# Antibody side chains against a putative phage tail assembly chaperone

The target was a putative phage tail assembly chaperone from Escherichia coli, possibly a single domain of it. Its site combined helical surfaces with adjoining loops.

Target sequence: MTFIPTVKAYNDLQNDFMPDNKIAPLKNYLRRIVIKEHRDLLNQLLEKPGMPASLATAVNNEFVPEVEITVKK

Starting antibody Fv: VH: EVQLVESGGGLVQPGGSLRLSCAASGFTSSRSMSHWVRQAPGKGLEWVAGIYHGDGKTYYADSVKGRFTISADTSKNTAYLQMNSLRAEDTAVYYCARGEGLYDMTPIYWGQGTLVTVSS VL: DIQMTQSPSSLSASVGDRVTITCRASQDVFNFLAWYQQKPGKAPKLLISWASRLQSGVPSRFSGSGSGTDFTLTISSLQPEDFATYYCQQVFSTTSTFGQGTKVEIK

Numbering is sequential along each chain. All structures and binding outcomes here were computational predictions, not measurements. Each variant was built on and compared with the best design so far, called the template.

## CDR-H2, CDR-H3 and the target's Phe17 loop

Heavy-chain Tyr59His/Tyr103Val was predicted to be deleterious. In the starting design, Tyr59 in CDR-H2 lay against target Pro19, while Tyr103 in CDR-H3 touched target Tyr10, Leu13 and Phe17 and hydrogen-bonded to target Asn60. Smaller side chains plausibly gave up that surface, but the variant had no reliable pose to inspect.

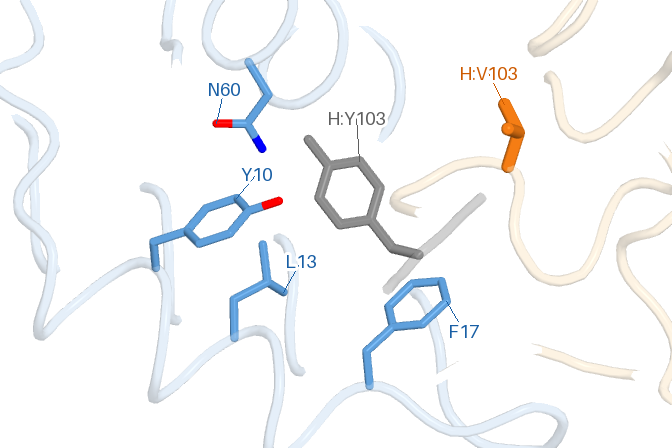
Heavy-chain Tyr103Val, overlaid on the earlier pose near target Tyr10, Leu13, Phe17 and Asn60, with the old side chain gray, the new one orange and target residues blue. Here and below, any dashes link polar atoms that lie close in one sampled model; only those that persist from model to model count as bonds in the text.

Heavy-chain Tyr52Phe/Asp104Gln was predicted to be strongly beneficial. Phe52 kept tyrosine's contacts with target Met18 and Pro19. Asp104 had made no lasting contact, whereas Gln104 lay along target Phe17, Met18 and Pro19 and hydrogen-bonded to the Phe17 backbone. A longer, uncharged amide probably suited this greasy loop, although neither replacement was tested alone. Both entered the template.

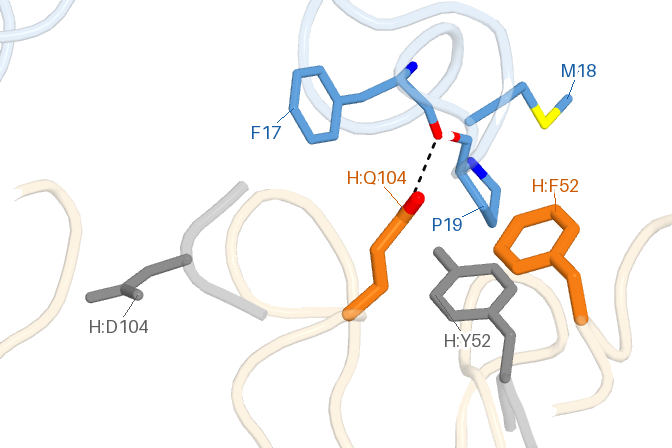
Heavy-chain Tyr52Phe/Asp104Gln beside target Phe17, Met18 and Pro19.

For heavy-chain Gly101Thr/Leu102Ile, the prediction was neutral. Thr101, like glycine, only grazed the target. Leu102 had covered target Tyr10, Leu13, Gln14 and Phe17; in a shifted pose, Ile102 met Phe17, Met18 and Pro19 instead. Heavy-chain Tyr103 gained packing while Gln104 lost its backbone bond, perhaps an even trade. The template stayed unchanged.

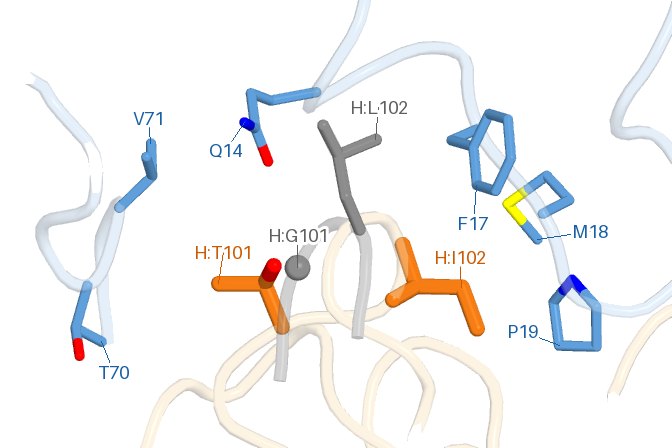
Heavy-chain Gly101Thr/Leu102Ile near target Gln14, Phe17, Met18 and Pro19, with the old binder overlaid on the new pose.

## CDR-H1, CDR-L1 and neighboring loops

Heavy-chain Ser29Tyr/Tyr109Asn with light-chain Asn31Thr was predicted to be beneficial. Neither heavy-chain position held a steady contact before or after. Thr31 kept asparagine's hydrogen bond to target Thr57 but lost its packing against Ala53, and light-chain Ser52 replaced Arg53 as the partner of target Asn61. These contacts did not clearly explain the gain. All three replacements were carried forward.

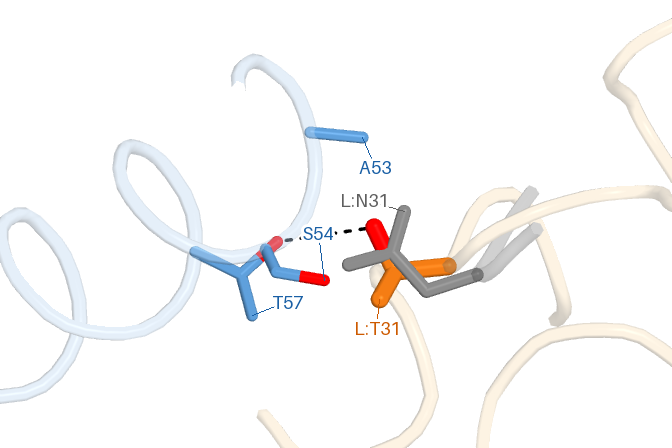
Light-chain Asn31Thr near target Ala53, Ser54 and Thr57.

A strongly deleterious effect was predicted for heavy-chain Gly26Gln/Phe27Thr/Leu102Lys. Positions 26 and 27 remained off the interface. Lys102 gained a backbone hydrogen bond with target Gln14 but lost leucine's contact with Leu13. A charge was probably unwelcome on this hydrophobic patch, though the other replacements might have disturbed CDR-H1.

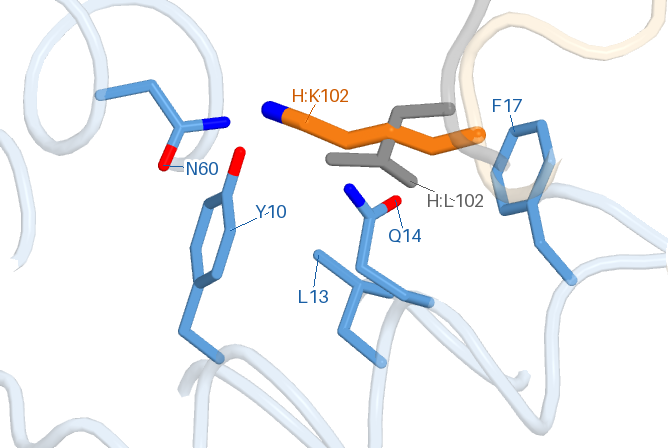
Heavy-chain Leu102Lys near target Tyr10, Leu13, Gln14 and Phe17.

Heavy-chain Phe52Met with light-chain Thr31Pro/Val91Leu was predicted to be highly deleterious. Met52 still met target Met18 and Pro19, and Leu91 kept its backbone bond to target Lys22. Pro31, lacking a hydroxyl, traded the bond to target Thr57 for contact with Ala53. The pose shifted, and heavy-chain Leu102 and Gln104 both left target Phe17, a possible source of the loss.

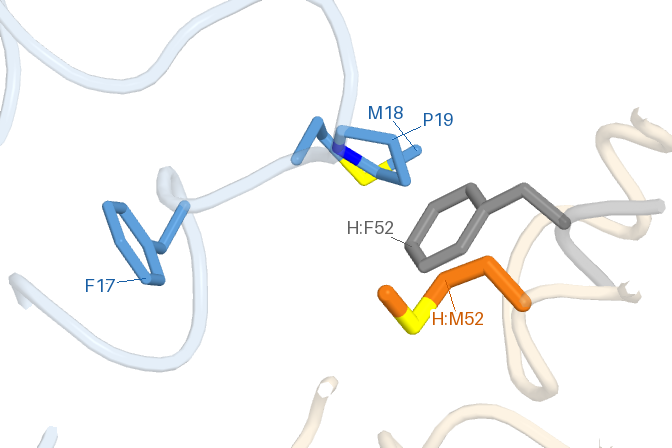
Heavy-chain Phe52Met beside target Phe17, Met18 and Pro19.

## Around target Phe17 and Lys22

Heavy-chain Gln104Gly with light-chain Gln55Asp/Phe92Tyr came out as deleterious in the prediction. Light-chain position 55 stayed out of contact, and Tyr92 preserved the backbone bond to target Lys22. Gly104 merely brushed the target, forfeiting glutamine's packing and hydrogen bond, which seemed the likeliest cost.

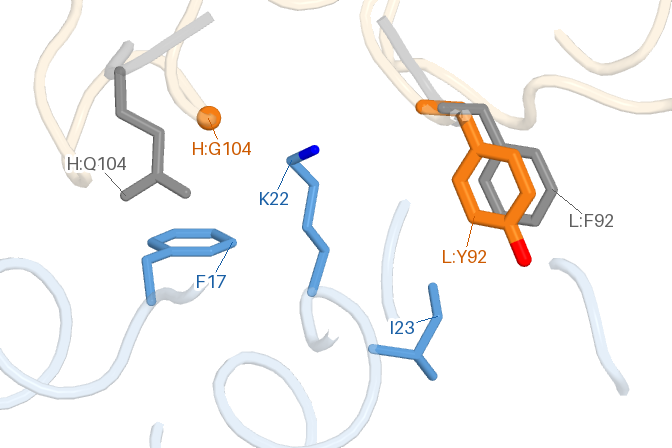
Heavy-chain Gln104Gly and light-chain Phe92Tyr near target Phe17, Lys22 and Ile23, with the old binder overlaid on the new pose.

Heavy-chain Ile108Arg with light-chain Phe32Gly/Gln55Lys was predicted to be markedly deleterious. At previously unengaged positions, Arg108 formed a salt bridge with target Glu66, and Lys55 grazed Glu66 and Glu68. However, Phe32 had nestled among target Phe17, Lys22, Ile23, Leu26 and Ala53, and glycine held none of them. The new charge pair apparently could not repay that lost packing.

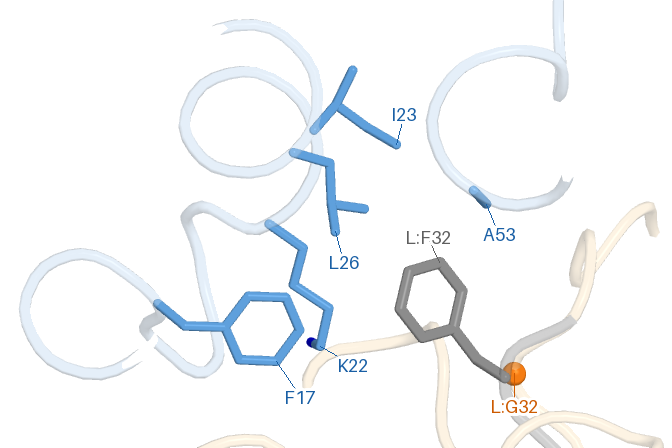
Light-chain Phe32Gly near target Phe17, Lys22, Ile23, Leu26 and Ala53.

## The target's helical faces and the Pro19 edge

The prediction for heavy-chain Leu102Asp with light-chain Ser56Asp was strongly deleterious. Light-chain position 56 had no stable contact either way. Asp102 held target Gln14, adding a backbone hydrogen bond, but lost Tyr10, Leu13 and Phe17. A short carboxylate, costly to strip of water, was probably a poor substitute for leucine here.

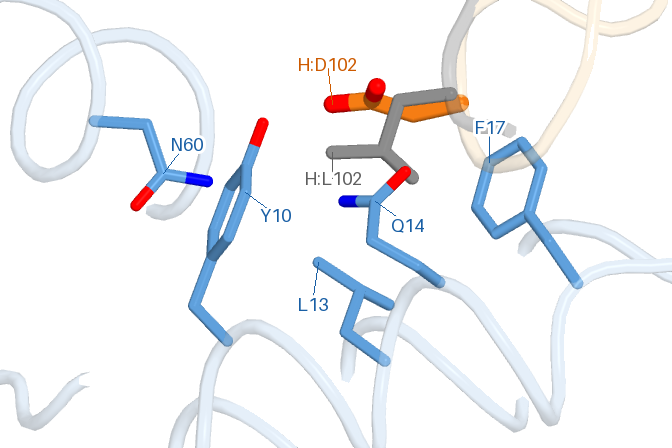
Heavy-chain Leu102Asp near target Tyr10, Leu13, Gln14 and Phe17.

Heavy-chain Gly101Leu with light-chain Thr31Glu was predicted to be severely deleterious. Leu101 pressed on target Gln14, which glycine had only skimmed. Glu31 spread across target Ala53, Ser54 and Thr57, moving its hydrogen bond from Thr57 to Ser54. Meanwhile, heavy-chain Leu102 lost target Leu13 and Phe17, and Gln104 lost its backbone bond, suggesting that the added bulk displaced more useful contacts.

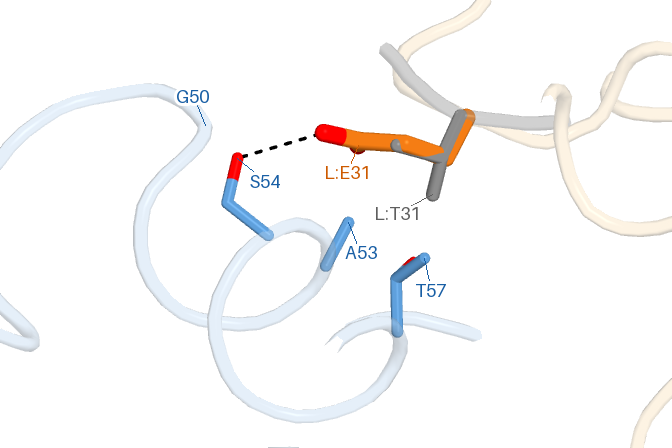
Light-chain Thr31Glu near target Gly50, Ala53, Ser54 and Thr57.

A deleterious result was predicted for heavy-chain Tyr59Trp with light-chain Ser93Gly. Trp59 rested on target Pro19 as tyrosine had, and Gly93 gained a backbone bond to target Lys22, which serine had scarcely reached. The contacts left this decline unexplained.

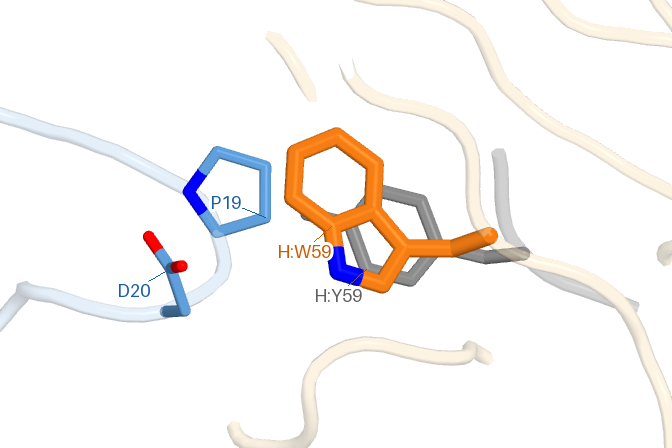
Heavy-chain Tyr59Trp beside target Pro19 and Asp20.

## CDR-H3 and the surrounding loops

Heavy-chain Leu102Gly with light-chain Phe32Thr was predicted to be strongly deleterious. No dependable pose emerged. Both original side chains had packed against target Phe17 and its neighbors, so shrinking them together probably removed much of the hydrophobic core of the interface.

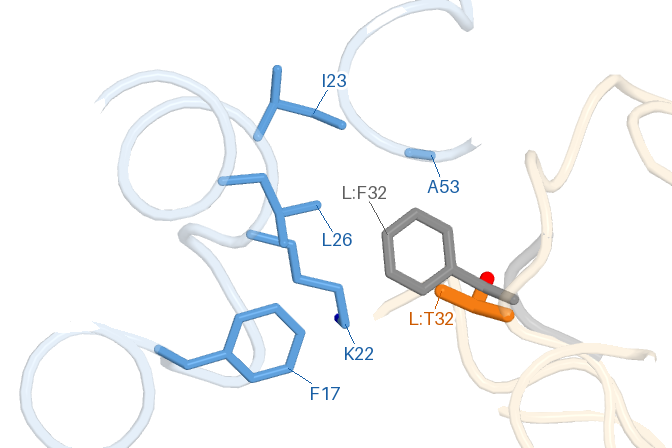
Light-chain Phe32Thr, overlaid on the earlier pose near target Phe17, Lys22, Ile23, Leu26 and Ala53.

For heavy-chain Tyr29Ile/Leu102Ile, the predicted effect was deleterious. Position 29 stayed unengaged, and Ile102 retained leucine's partners while adding a backbone bond to target Gln14. Elsewhere, heavy-chain Arg31 lost packing against target Asn15, and light-chain Val91 lost its bond to target Lys22. Since Ile102 had appeared in a neutral variant earlier, any penalty from its branching probably depended on context.

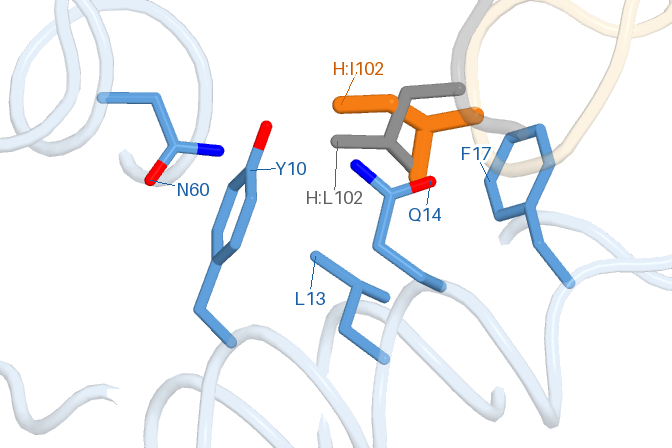
Heavy-chain Leu102Ile near target Tyr10, Leu13, Gln14 and Phe17.

Heavy-chain Phe52Met/Leu102Lys was predicted to be highly deleterious. The complex could not be modelled with confidence. Exchanging the ring against target Met18 and Pro19 for a flexible chain, and the leucine beside target Leu13 for a charge, may have loosened both patches. Each replacement had already appeared in a poor variant, but never alone.

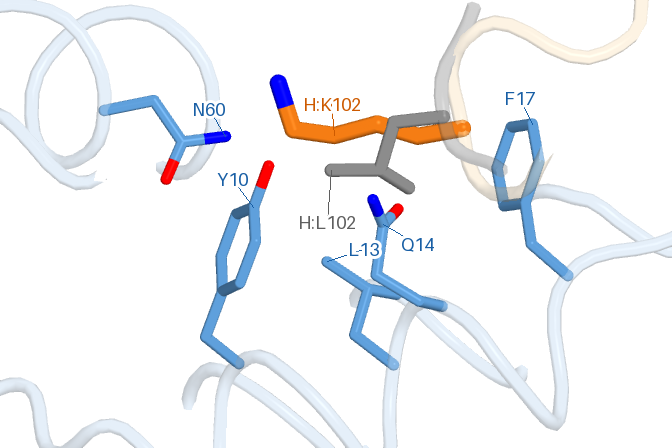
Heavy-chain Leu102Lys near target Tyr10, Leu13, Gln14 and Phe17.

Heavy-chain Tyr29Ile with light-chain Phe92Ile gave a neutral prediction. Ile29 again made no steady contact, and Ile92 kept the hydrogen bond to target Lys22. Because that bond came from the antibody backbone, it plausibly tolerated a different side chain. The template was retained.

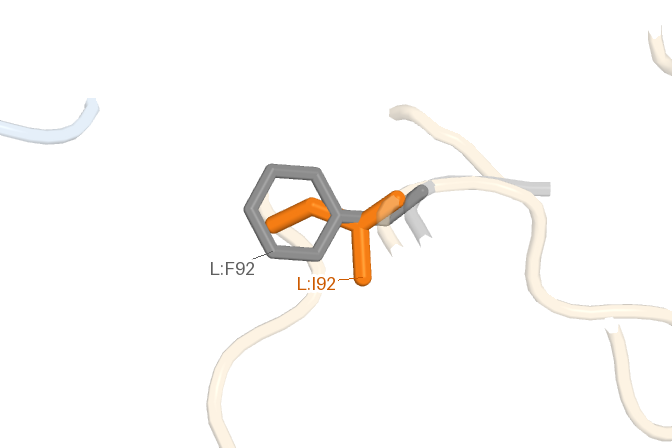
Light-chain Phe92Ile, with no target residue close enough to be drawn.

Heavy-chain Gly101Gln/Tyr103Trp was predicted to be strongly deleterious. Gln101, like glycine, only brushed target Gln14. Tyr103 by now just grazed target Tyr10, and Trp103 found no steady partner, while light-chain Val91 lost its bond to target Lys22. The larger residues may have strained CDR-H3, but the contacts explained little of so large a drop.

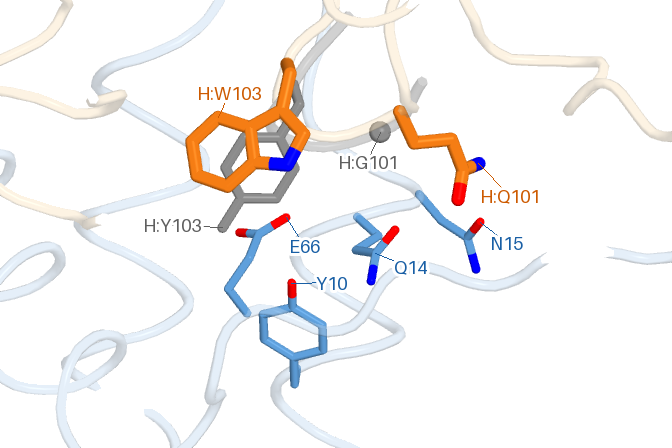
Heavy-chain Gly101Gln/Tyr103Trp near target Tyr10, Gln14, Asn15 and Glu66.

## The whole interface

The best design carried heavy-chain Ser29Tyr/Tyr52Phe/Asp104Gln/Tyr109Asn and light-chain Asn31Thr. It was predicted to bind far better than the start, with a confidently modelled interface.

Final sequence: VH: EVQLVESGGGLVQPGGSLRLSCAASGFTYSRSMSHWVRQAPGKGLEWVAGIFHGDGKTYYADSVKGRFTISADTSKNTAYLQMNSLRAEDTAVYYCARGEGLYQMTPINWGQGTLVTVSS VL: DIQMTQSPSSLSASVGDRVTITCRASQDVFTFLAWYQQKPGKAPKLLISWASRLQSGVPSRFSGSGSGTDFTLTISSLQPEDFATYYCQQVFSTTSTFGQGTKVEIK

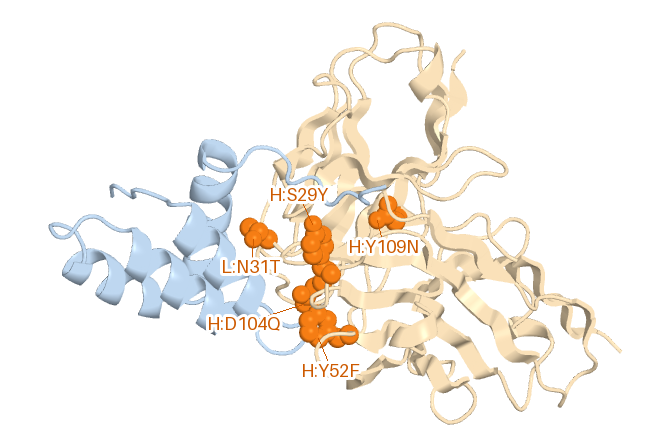
The final complex, with the target pale blue, the binder pale orange and side chains differing from the start as orange spheres.

The predictions favored hydrophobic packing around target Phe17: heavy-chain Leu102 toward target Tyr10 and Leu13, and the light-chain Phe32 ring toward target Ile23, Leu26 and Ala53. Along the target's Phe17 to Pro19 loop, they favored heavy-chain Gln104, an uncharged side chain able to pack and bond to the backbone, with aromatic heavy-chain Phe52 and Tyr59 against Pro19.

At the rim, the preferred arrangement had small, polar light-chain Thr31 bonding to target Thr57, light-chain backbone at 91 and 92 holding target Lys22, and heavy-chain Lys57 pairing with target Asp20.

Judging from combined replacements, the predictions disfavored charge or glycine at heavy-chain 102, small residues at light-chain 32, glycine at heavy-chain 104 and long side chains at heavy-chain 101. New polar contacts did not rescue variants that gave up the central packing.